Our target was a haloacid dehalogenase IA family protein from an unclassified Eubacterium.

Target sequence: MKKFYIFDLDGTIADSMGWWYGSFTPQDLGNESAMQQVRMGMKQKYADIIQPKPGALAVLERLKQQGAEMCIASATDRWVSQPFTEKFDIDRYFRFYLDCTEAGAHKDKPDIYLQAARRLGAEPSECVVVEDAAYCAETAHNAGFFVVGIYDVNTAPRGDVSQFSDIFIRTMEDFPEI

Starting minibinder: GLLSFFNKDEREFLKAYAEGKSADEISKKFTKEQLEKLKSSFEANPGFYTKQMSELYKELFSR

Co-folded model of the target and the binder:
Amino acid sequence: MKKFYIFDLDGTIADSMGWWYGSFTPQDLGNESAMQQVRMGMKQKYADIIQPKPGALAVLERLKQQGAEMCIASATDRWVSQPFTEKFDIDRYFRFYLDCTEAGAHKDKPDIYLQAARRLGAEPSECVVVEDAAYCAETAHNAGFFVVGIYDVNTAPRGDVSQFSDIFIRTMEDFPEI
Amino acid sequence: GLLSFFNKDEREFLKAYAEGKSADEISKKFTKEQLEKLKSSFEANPGFYTKQMSELYKELFSR
Repeated sequence: MKKFYIFDLDGTIADSMGWWYGSFTPQDLGNESAMQQVRMGMKQKYADIIQPKPGALAVLERLKQQGAEMCIASATDRWVSQPFTEKFDIDRYFRFYLDCTEAGAHKDKPDIYLQAARRLGAEPSECVVVEDAAYCAETAHNAGFFVVGIYDVNTAPRGDVSQFSDIFIRTMEDFPEI
Repeated sequence: GLLSFFNKDEREFLKAYAEGKSADEISKKFTKEQLEKLKSSFEANPGFYTKQMSELYKELFSR
């Protein structure tokens, strides 16, 4: 049974990708004030509206009871998503939250996954990465991680995550015993 | 980062678009296959593929 888990947040634990893709227009890009307002608005949605993906909390509880060592690796800065992780008491499952800003790279580079594995005290081959985005799953796969890909209706049109997954699930309710 | 939700090609396109690059300038950076994949990606979000972006795409494919 795998002991180390690196969870993506958005589209994996949080049902947030529709809100993210709907939160700005292409016109907002290149305007730092507009982008900061987008982040503030999303922080409010994490607090008020965004729900966990079906089965996500049950999976985290099951893995915790099995003695798994878990972290979050997210493109979303912690200060933005923190109202969500606090509201649903999600932080109790995780040793740490690592975002792309702290990691110093986007998820088309392996940095965030490798840094997460190092902080967990594990080699990539000992870790499970859970991701909804095909390009992120590809990065993790190529870096030697075991990948559980999860379907997200808002992310799926951007690429087939199953192509880079050792296991593909359509709902966290089907999360496997590994 | 907001742009961390997008892959490299999406980020490069959106950067060029936000900087006001012309259809000619954008078509020099991307193949037609890449532009079709990017279009499909942006259309996947109902509020993201605006009339303005659709008009840019008409220019990109008019040659």

All structures here were modeled, and every effect on binding is a computed estimate that no experiment has tested.

The first variant put G1S, N7L and N45H on the binder, and predicted binding went down against the start. Ser1 made a backbone hydrogen bond to target Ala75, while Leu7 and His45 kept the old contacts with target Tyr135 and Tyr21. Binder Phe5, however, lost touch with target Asp10 and Ala75, and new hydrogen bonds formed to target Gln27. These mixed changes gave no clear cause.

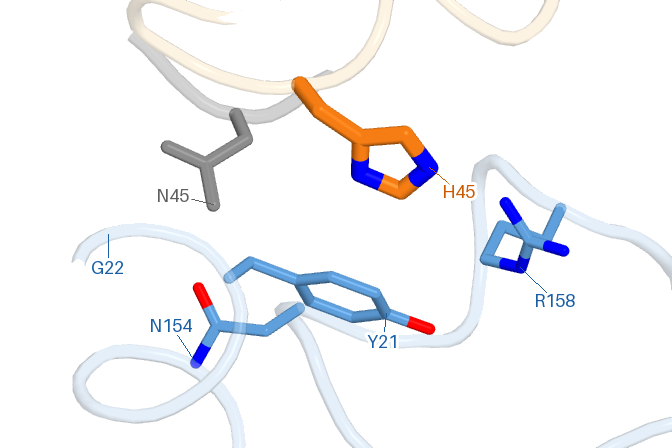
N45H is shown near target Tyr21 and Arg158, with the old side chain gray, the new one orange and target residues blue. Only one of the repeated predictions is pictured each time, with dashes for its possible hydrogen bonds; the description keeps to bonds found in a majority of the models.

G1M with Y17L was expected to leave binding about as it was. At the binder's tip, where glycine had only grazed the target, methionine reached target Cys100 and His106 and made a backbone hydrogen bond to Ala75. Leu17 rested on target Pro26, as tyrosine had. The added contacts brought no net benefit, and the starting design stayed.

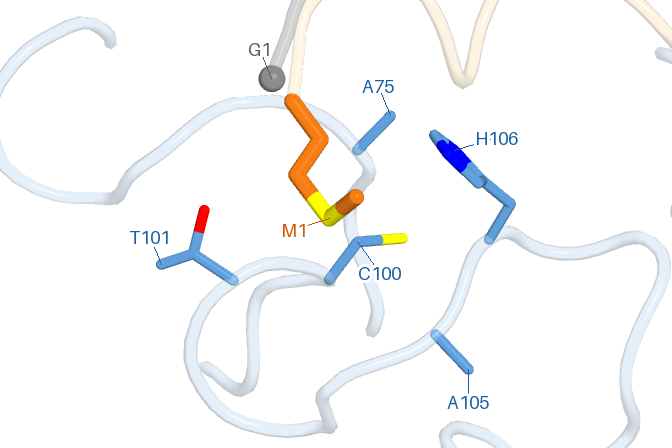
G1M is shown with target Ala75, Cys100 and His106.

The model said G1S alone left the interface about as strong as before. Like glycine, serine only brushed the surface around target Ala75, Asp77 and Thr101, and it was not kept. This suggested that the first variant's loss involved N7L, N45H or both.

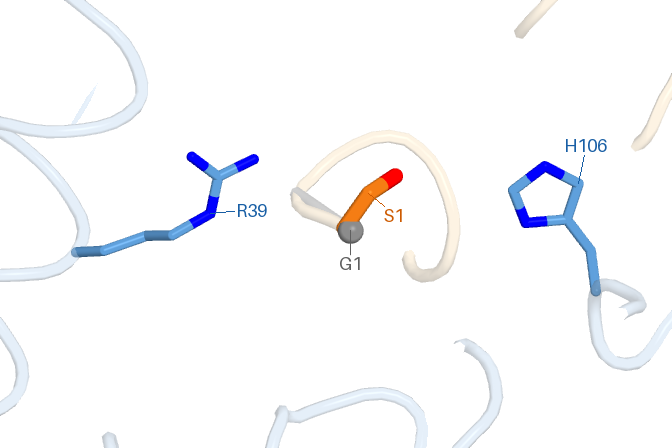
G1S appears beside target Arg39 and His106.

What S4D and A18I did to predicted binding was strengthen it. Asp4, in the binder's opening loop, kept serine's hydrogen bonds to target His106 and Tyr135 and added contact with Cys100. In the first helix, Ile18 covered target Gly30 as well as Leu29, plausibly burying more surface than alanine could. Either replacement could have been responsible, and both went into the best design so far.

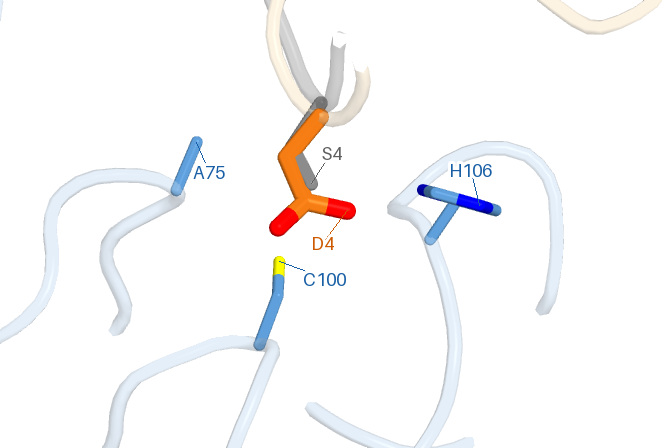
S4D is shown among target Ala75, Cys100 and His106.

The modeled interaction of the F6Y variant lost strength against the best design so far. This loop residue still lay against target Phe24 and now met Tyr21 too, so the contacts did not explain the loss. One possibility was the cost of partly burying the new hydroxyl.

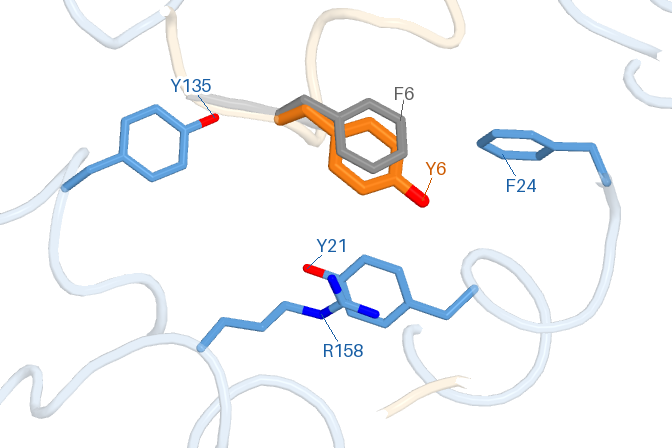
F6Y is shown with target Tyr21, Phe24, Tyr135 and Arg158.

With E10N, Y17W and N45A on the binder, predicted binding went sharply down. The variant could not be placed reliably, so its contacts were unknown. Previously, Glu10 had formed a salt bridge with target Arg158, Tyr17 had met target Pro26, and Asn45 had met target Tyr21. Removing the charge pair was a plausible cause, though it was not isolated.

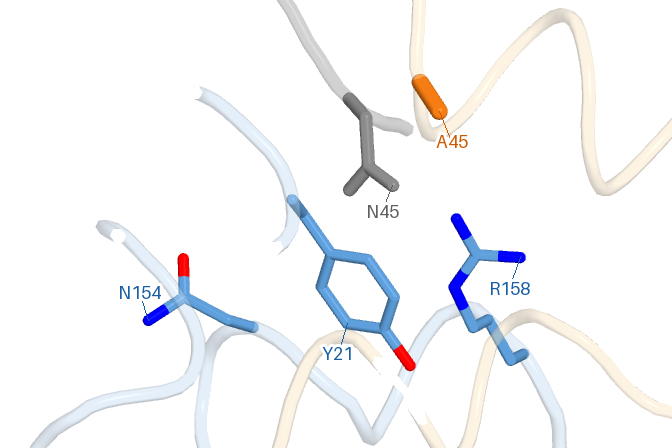
N45A, laid onto the earlier design's pose, is shown near target Tyr21, Asn154 and Arg158.

S41A, in the binder's third helix, was expected to leave binding roughly unchanged. Serine had hydrogen-bonded to target Arg158, and alanine leaned on that arginine and bonded to it through the backbone. The hydroxyl seemed dispensable, but the variant was not adopted.

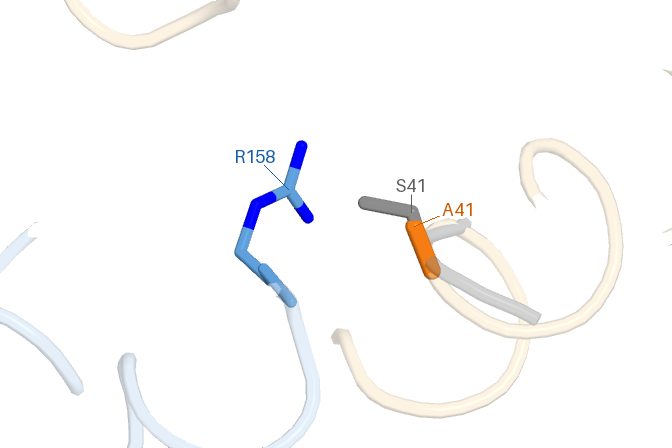
S41A appears next to target Arg158.

The model said N7I greatly weakened the interface. Isoleucine still touched target Tyr135, but its binder neighbor Lys8 lost a backbone hydrogen bond to target Asp108. Position 7 sat just before the first helix, where asparagine often serves as a cap. A branched, nonpolar side chain cannot do that job and may have disturbed the local backbone.

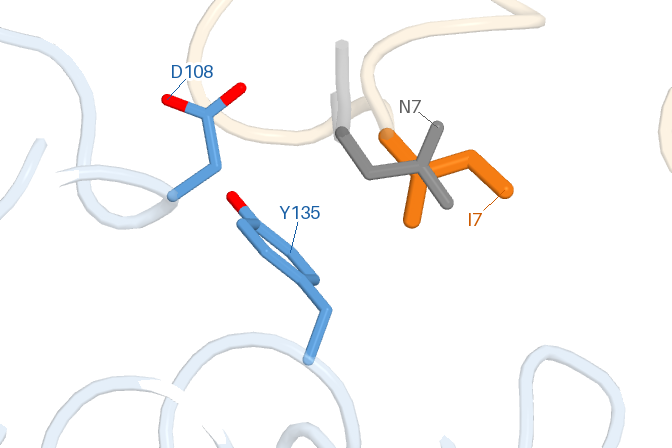
N7I is shown with target Asp108 and Tyr135.

What S40V, S41A and N45Q did together was strengthen predicted binding. Gln45, in the loop after the third helix, kept the contact with target Tyr21 and added a hydrogen bond to its backbone, perhaps thanks to its longer reach. Binder Pro46 also settled against that tyrosine. Val40 grazed target Pro157 where serine had made no steady contact, and Ala41 behaved as before. Since S41A alone had been neutral, the gain probably needed at least one of the other replacements. All three were carried forward.

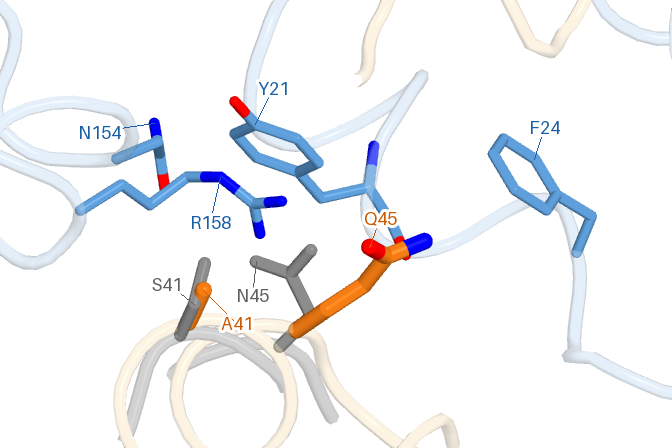
N45Q and S41A are shown with target Tyr21, Phe24 and Arg158.

The computed interaction of the A44E and P46K variant lost a great deal of strength against the best design so far. Glu44 touched target Pro157 as alanine had, but Lys46 kept little of proline's contact with target Tyr21. Proline both stiffens a loop and sits well on an aromatic ring, so its removal may have mattered, as may the new charges.

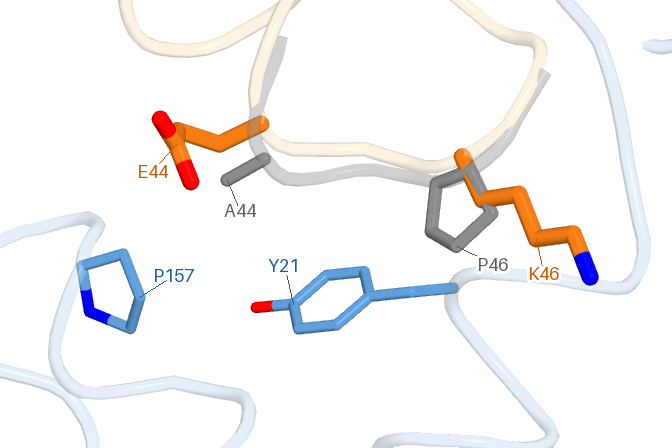
A44E and P46K appear with target Tyr21 and Pro157.

With F5Y and F48M on the binder, predicted binding went down. In the opening loop, Phe5 had nestled against target Met17 and Trp20. Tyrosine kept Trp20 but traded Met17 for target Ala75 and Thr76, hydrogen-bonding to the threonine. In the later loop, Met48 still covered target Phe24, Thr25 and Pro26 but no longer reached Leu29. Each replacement gave up a nonpolar contact, which the new hydrogen bond may not have repaid.

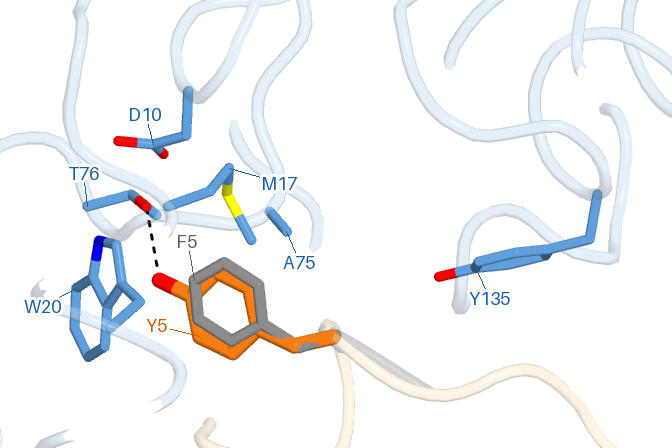
F5Y is shown among target Met17, Trp20, Ala75 and Thr76.

I18P with Q45R was expected to weaken binding severely, and no dependable bound arrangement emerged. Ile18 had covered target Leu29 and Gly30, and Gln45 had bonded to the backbone of target Tyr21. Proline could have distorted the first helix, and arginine could have been repelled by target Arg158, but the two effects could not be separated.

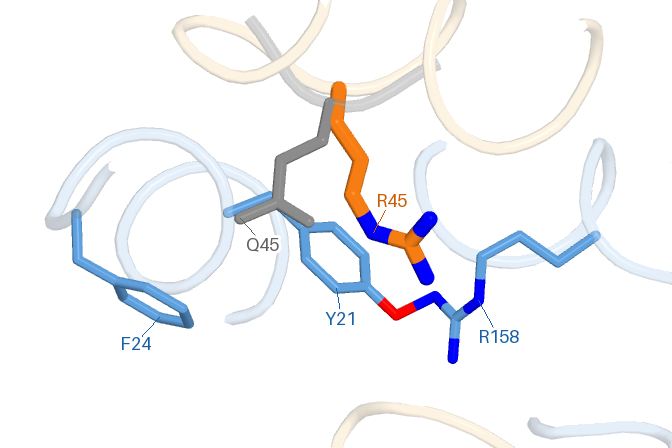
Q45R is shown near target Tyr21, Phe24 and Arg158.

The model said L3Y and I18Y made the interface much weaker. Tyr3, in the opening loop, kept leucine's contact with target Leu29 and added a hydrogen bond to its backbone. Tyr18, however, touched only target Gly30, giving up isoleucine's contact with Leu29. The long, flat ring may have fitted poorly at this helix position, although neither tyrosine was tried alone.

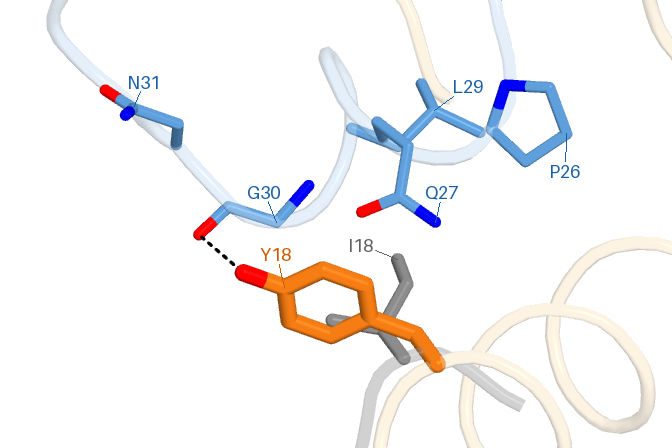
I18Y appears with target Pro26, Leu29 and Gly30.

What L3W did to predicted binding was improve it. Tryptophan lay against target Leu29, as leucine had, and also hydrogen-bonded to that residue's backbone. An indole offers a broad nonpolar face together with an NH donor, which probably suited this patch. Tyrosine had made the same kinds of contact, hinting that the previous variant's trouble lay at position 18. Trp3 joined the best design so far.

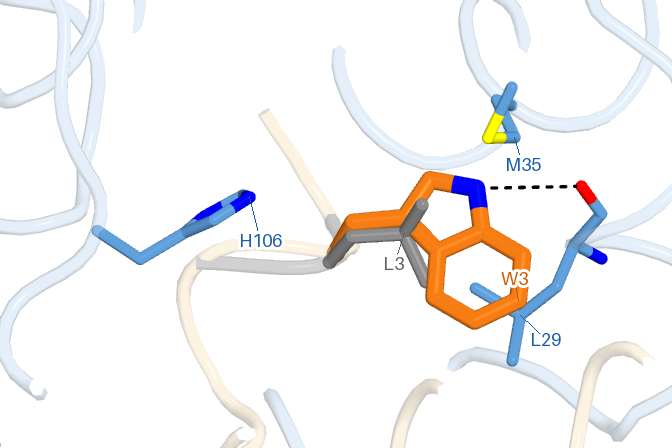
L3W is shown with target Leu29, Met35 and His106.

The modeled interaction of the L2M, Y17N and A44Q variant lost much of its strength, and its placement was too uncertain to read contacts from. Binder Leu2 had sat among target Trp20, Phe24, Leu29, Met35, Val38 and Arg39. Tyr17 had covered target Pro26, while Ala44 had only skimmed target Pro157. A more flexible side chain in that largely nonpolar pocket, or the loss of the ring at position 17, could have contributed.

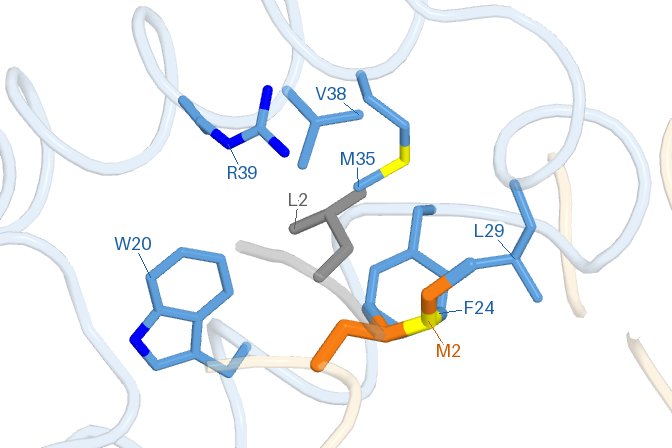
L2M is shown among target Trp20, Phe24, Leu29, Met35, Val38 and Arg39.

With L2I, F5L and P46F on the binder, predicted binding fell steeply. Ile2 no longer reached target Val38 or Arg39. Leu5 left target Met17 for Tyr21 and Phe24, and Phe46 moved from target Tyr21 and Gly22 to Phe24, Thr25 and Pro26. Some contacts appeared elsewhere, but binder Trp3 and Lys8 lost their hydrogen bonds to the target. All three new side chains were nonpolar, which suggested that shape mattered as well as greasiness.

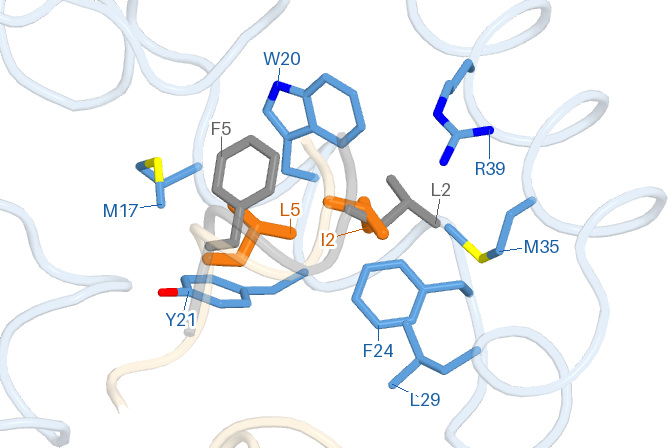
L2I and F5L appear with target Met17, Trp20, Phe24 and Met35.

Y17H, Q45Y and F48W together were expected to weaken binding. Tyr45 kept glutamine's partners, target Tyr21 and Arg158, and Trp48 kept phenylalanine's contacts while adding hydrogen bonds to the backbone of target Tyr21 and Phe24. But His17 let go of target Pro26, and binder Trp3 and Ala41 lost their hydrogen bonds to target Leu29 and Arg158. The larger rings may have won their contacts at the expense of the fit elsewhere.

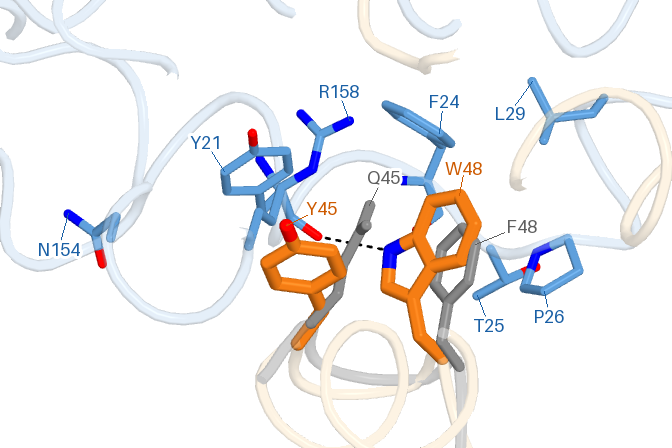
F48W and Q45Y are shown with target Tyr21, Phe24, Pro26 and Arg158.

The model said L2K, F6Y and Y17F weakened the interface. Lys2 bonded to the backbone of target Leu29, a bond that binder Trp3 lost, and it gave up target Trp20, Phe24, Val38 and Arg39. A charged side chain was probably a poor match for that pocket. Tyr6 kept target Phe24 but traded Leu29 for Arg158, and Phe17 stayed on target Pro26. Since F6Y had already been unfavorable alone, lysine could not take all the blame.

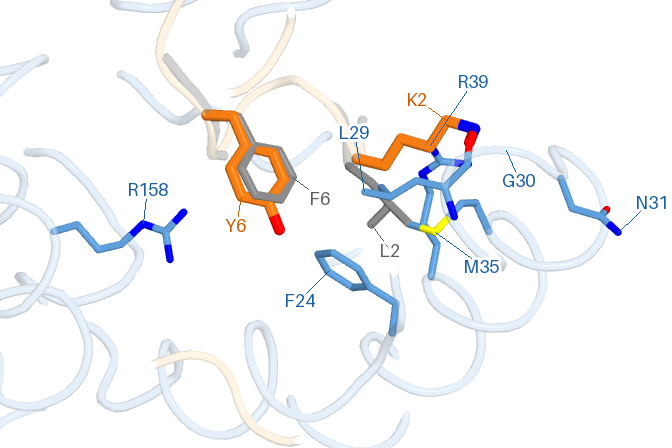
L2K and F6Y are shown with target Phe24, Leu29, Met35 and Arg158.

The best design overall carried L3W, S4D, A18I, S40V, S41A and N45Q. It was predicted to bind far better than the start, with a confidently modeled interface.

Final minibinder: GLWDFFNKDEREFLKAYIEGKSADEISKKFTKEQLEKLKVAFEAQPGFYTKQMSELYKELFSR

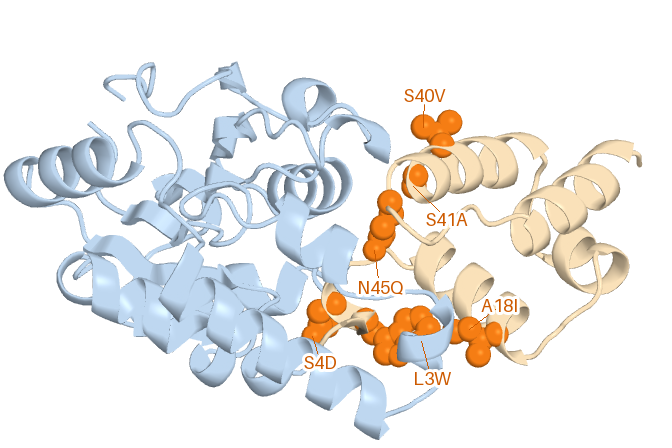
The final complex is shown with the target pale blue, the binder pale orange and the side chains that differ from the start as orange spheres.

So what did this target want from a binder? The predictions favored an opening loop of well-fitted nonpolar side chains: Leu2 in the pocket lined by target Trp20, Phe24, Met35 and Val38, Phe5 against target Met17 and Trp20, and Phe6 on target Phe24. Tryptophan at position 3, which both covered target Leu29 and bonded to its backbone, was the one replacement shown to help on its own. Binder Leu14, Tyr17, Ile18 and Phe48 extended the cover over the target stretch from Phe24 to Gly30.

Around that core, the favored design held polar partners: Asp4 for target His106 and Tyr135, Asn7 just ahead of the first helix, Glu10 for target Arg158, and Arg11 and the Lys8 backbone for target Asp108. In the later loop, binder Gln45 and Pro46 rested on target Tyr21, with the glutamine finally hydrogen-bonding to target Arg158. Positions 1 and 41 tolerated the modest changes tried there.

The clearest things to avoid were isoleucine at position 7 and tyrosine at position 6, each unfavorable alone. With less certainty, because they came in combinations, the predictions also argued against replacing binder Leu2, Phe5, Glu10 or Pro46, and against proline or tyrosine at position 18. Variants that gained new hydrogen bonds while giving up established nonpolar contacts generally fared worse.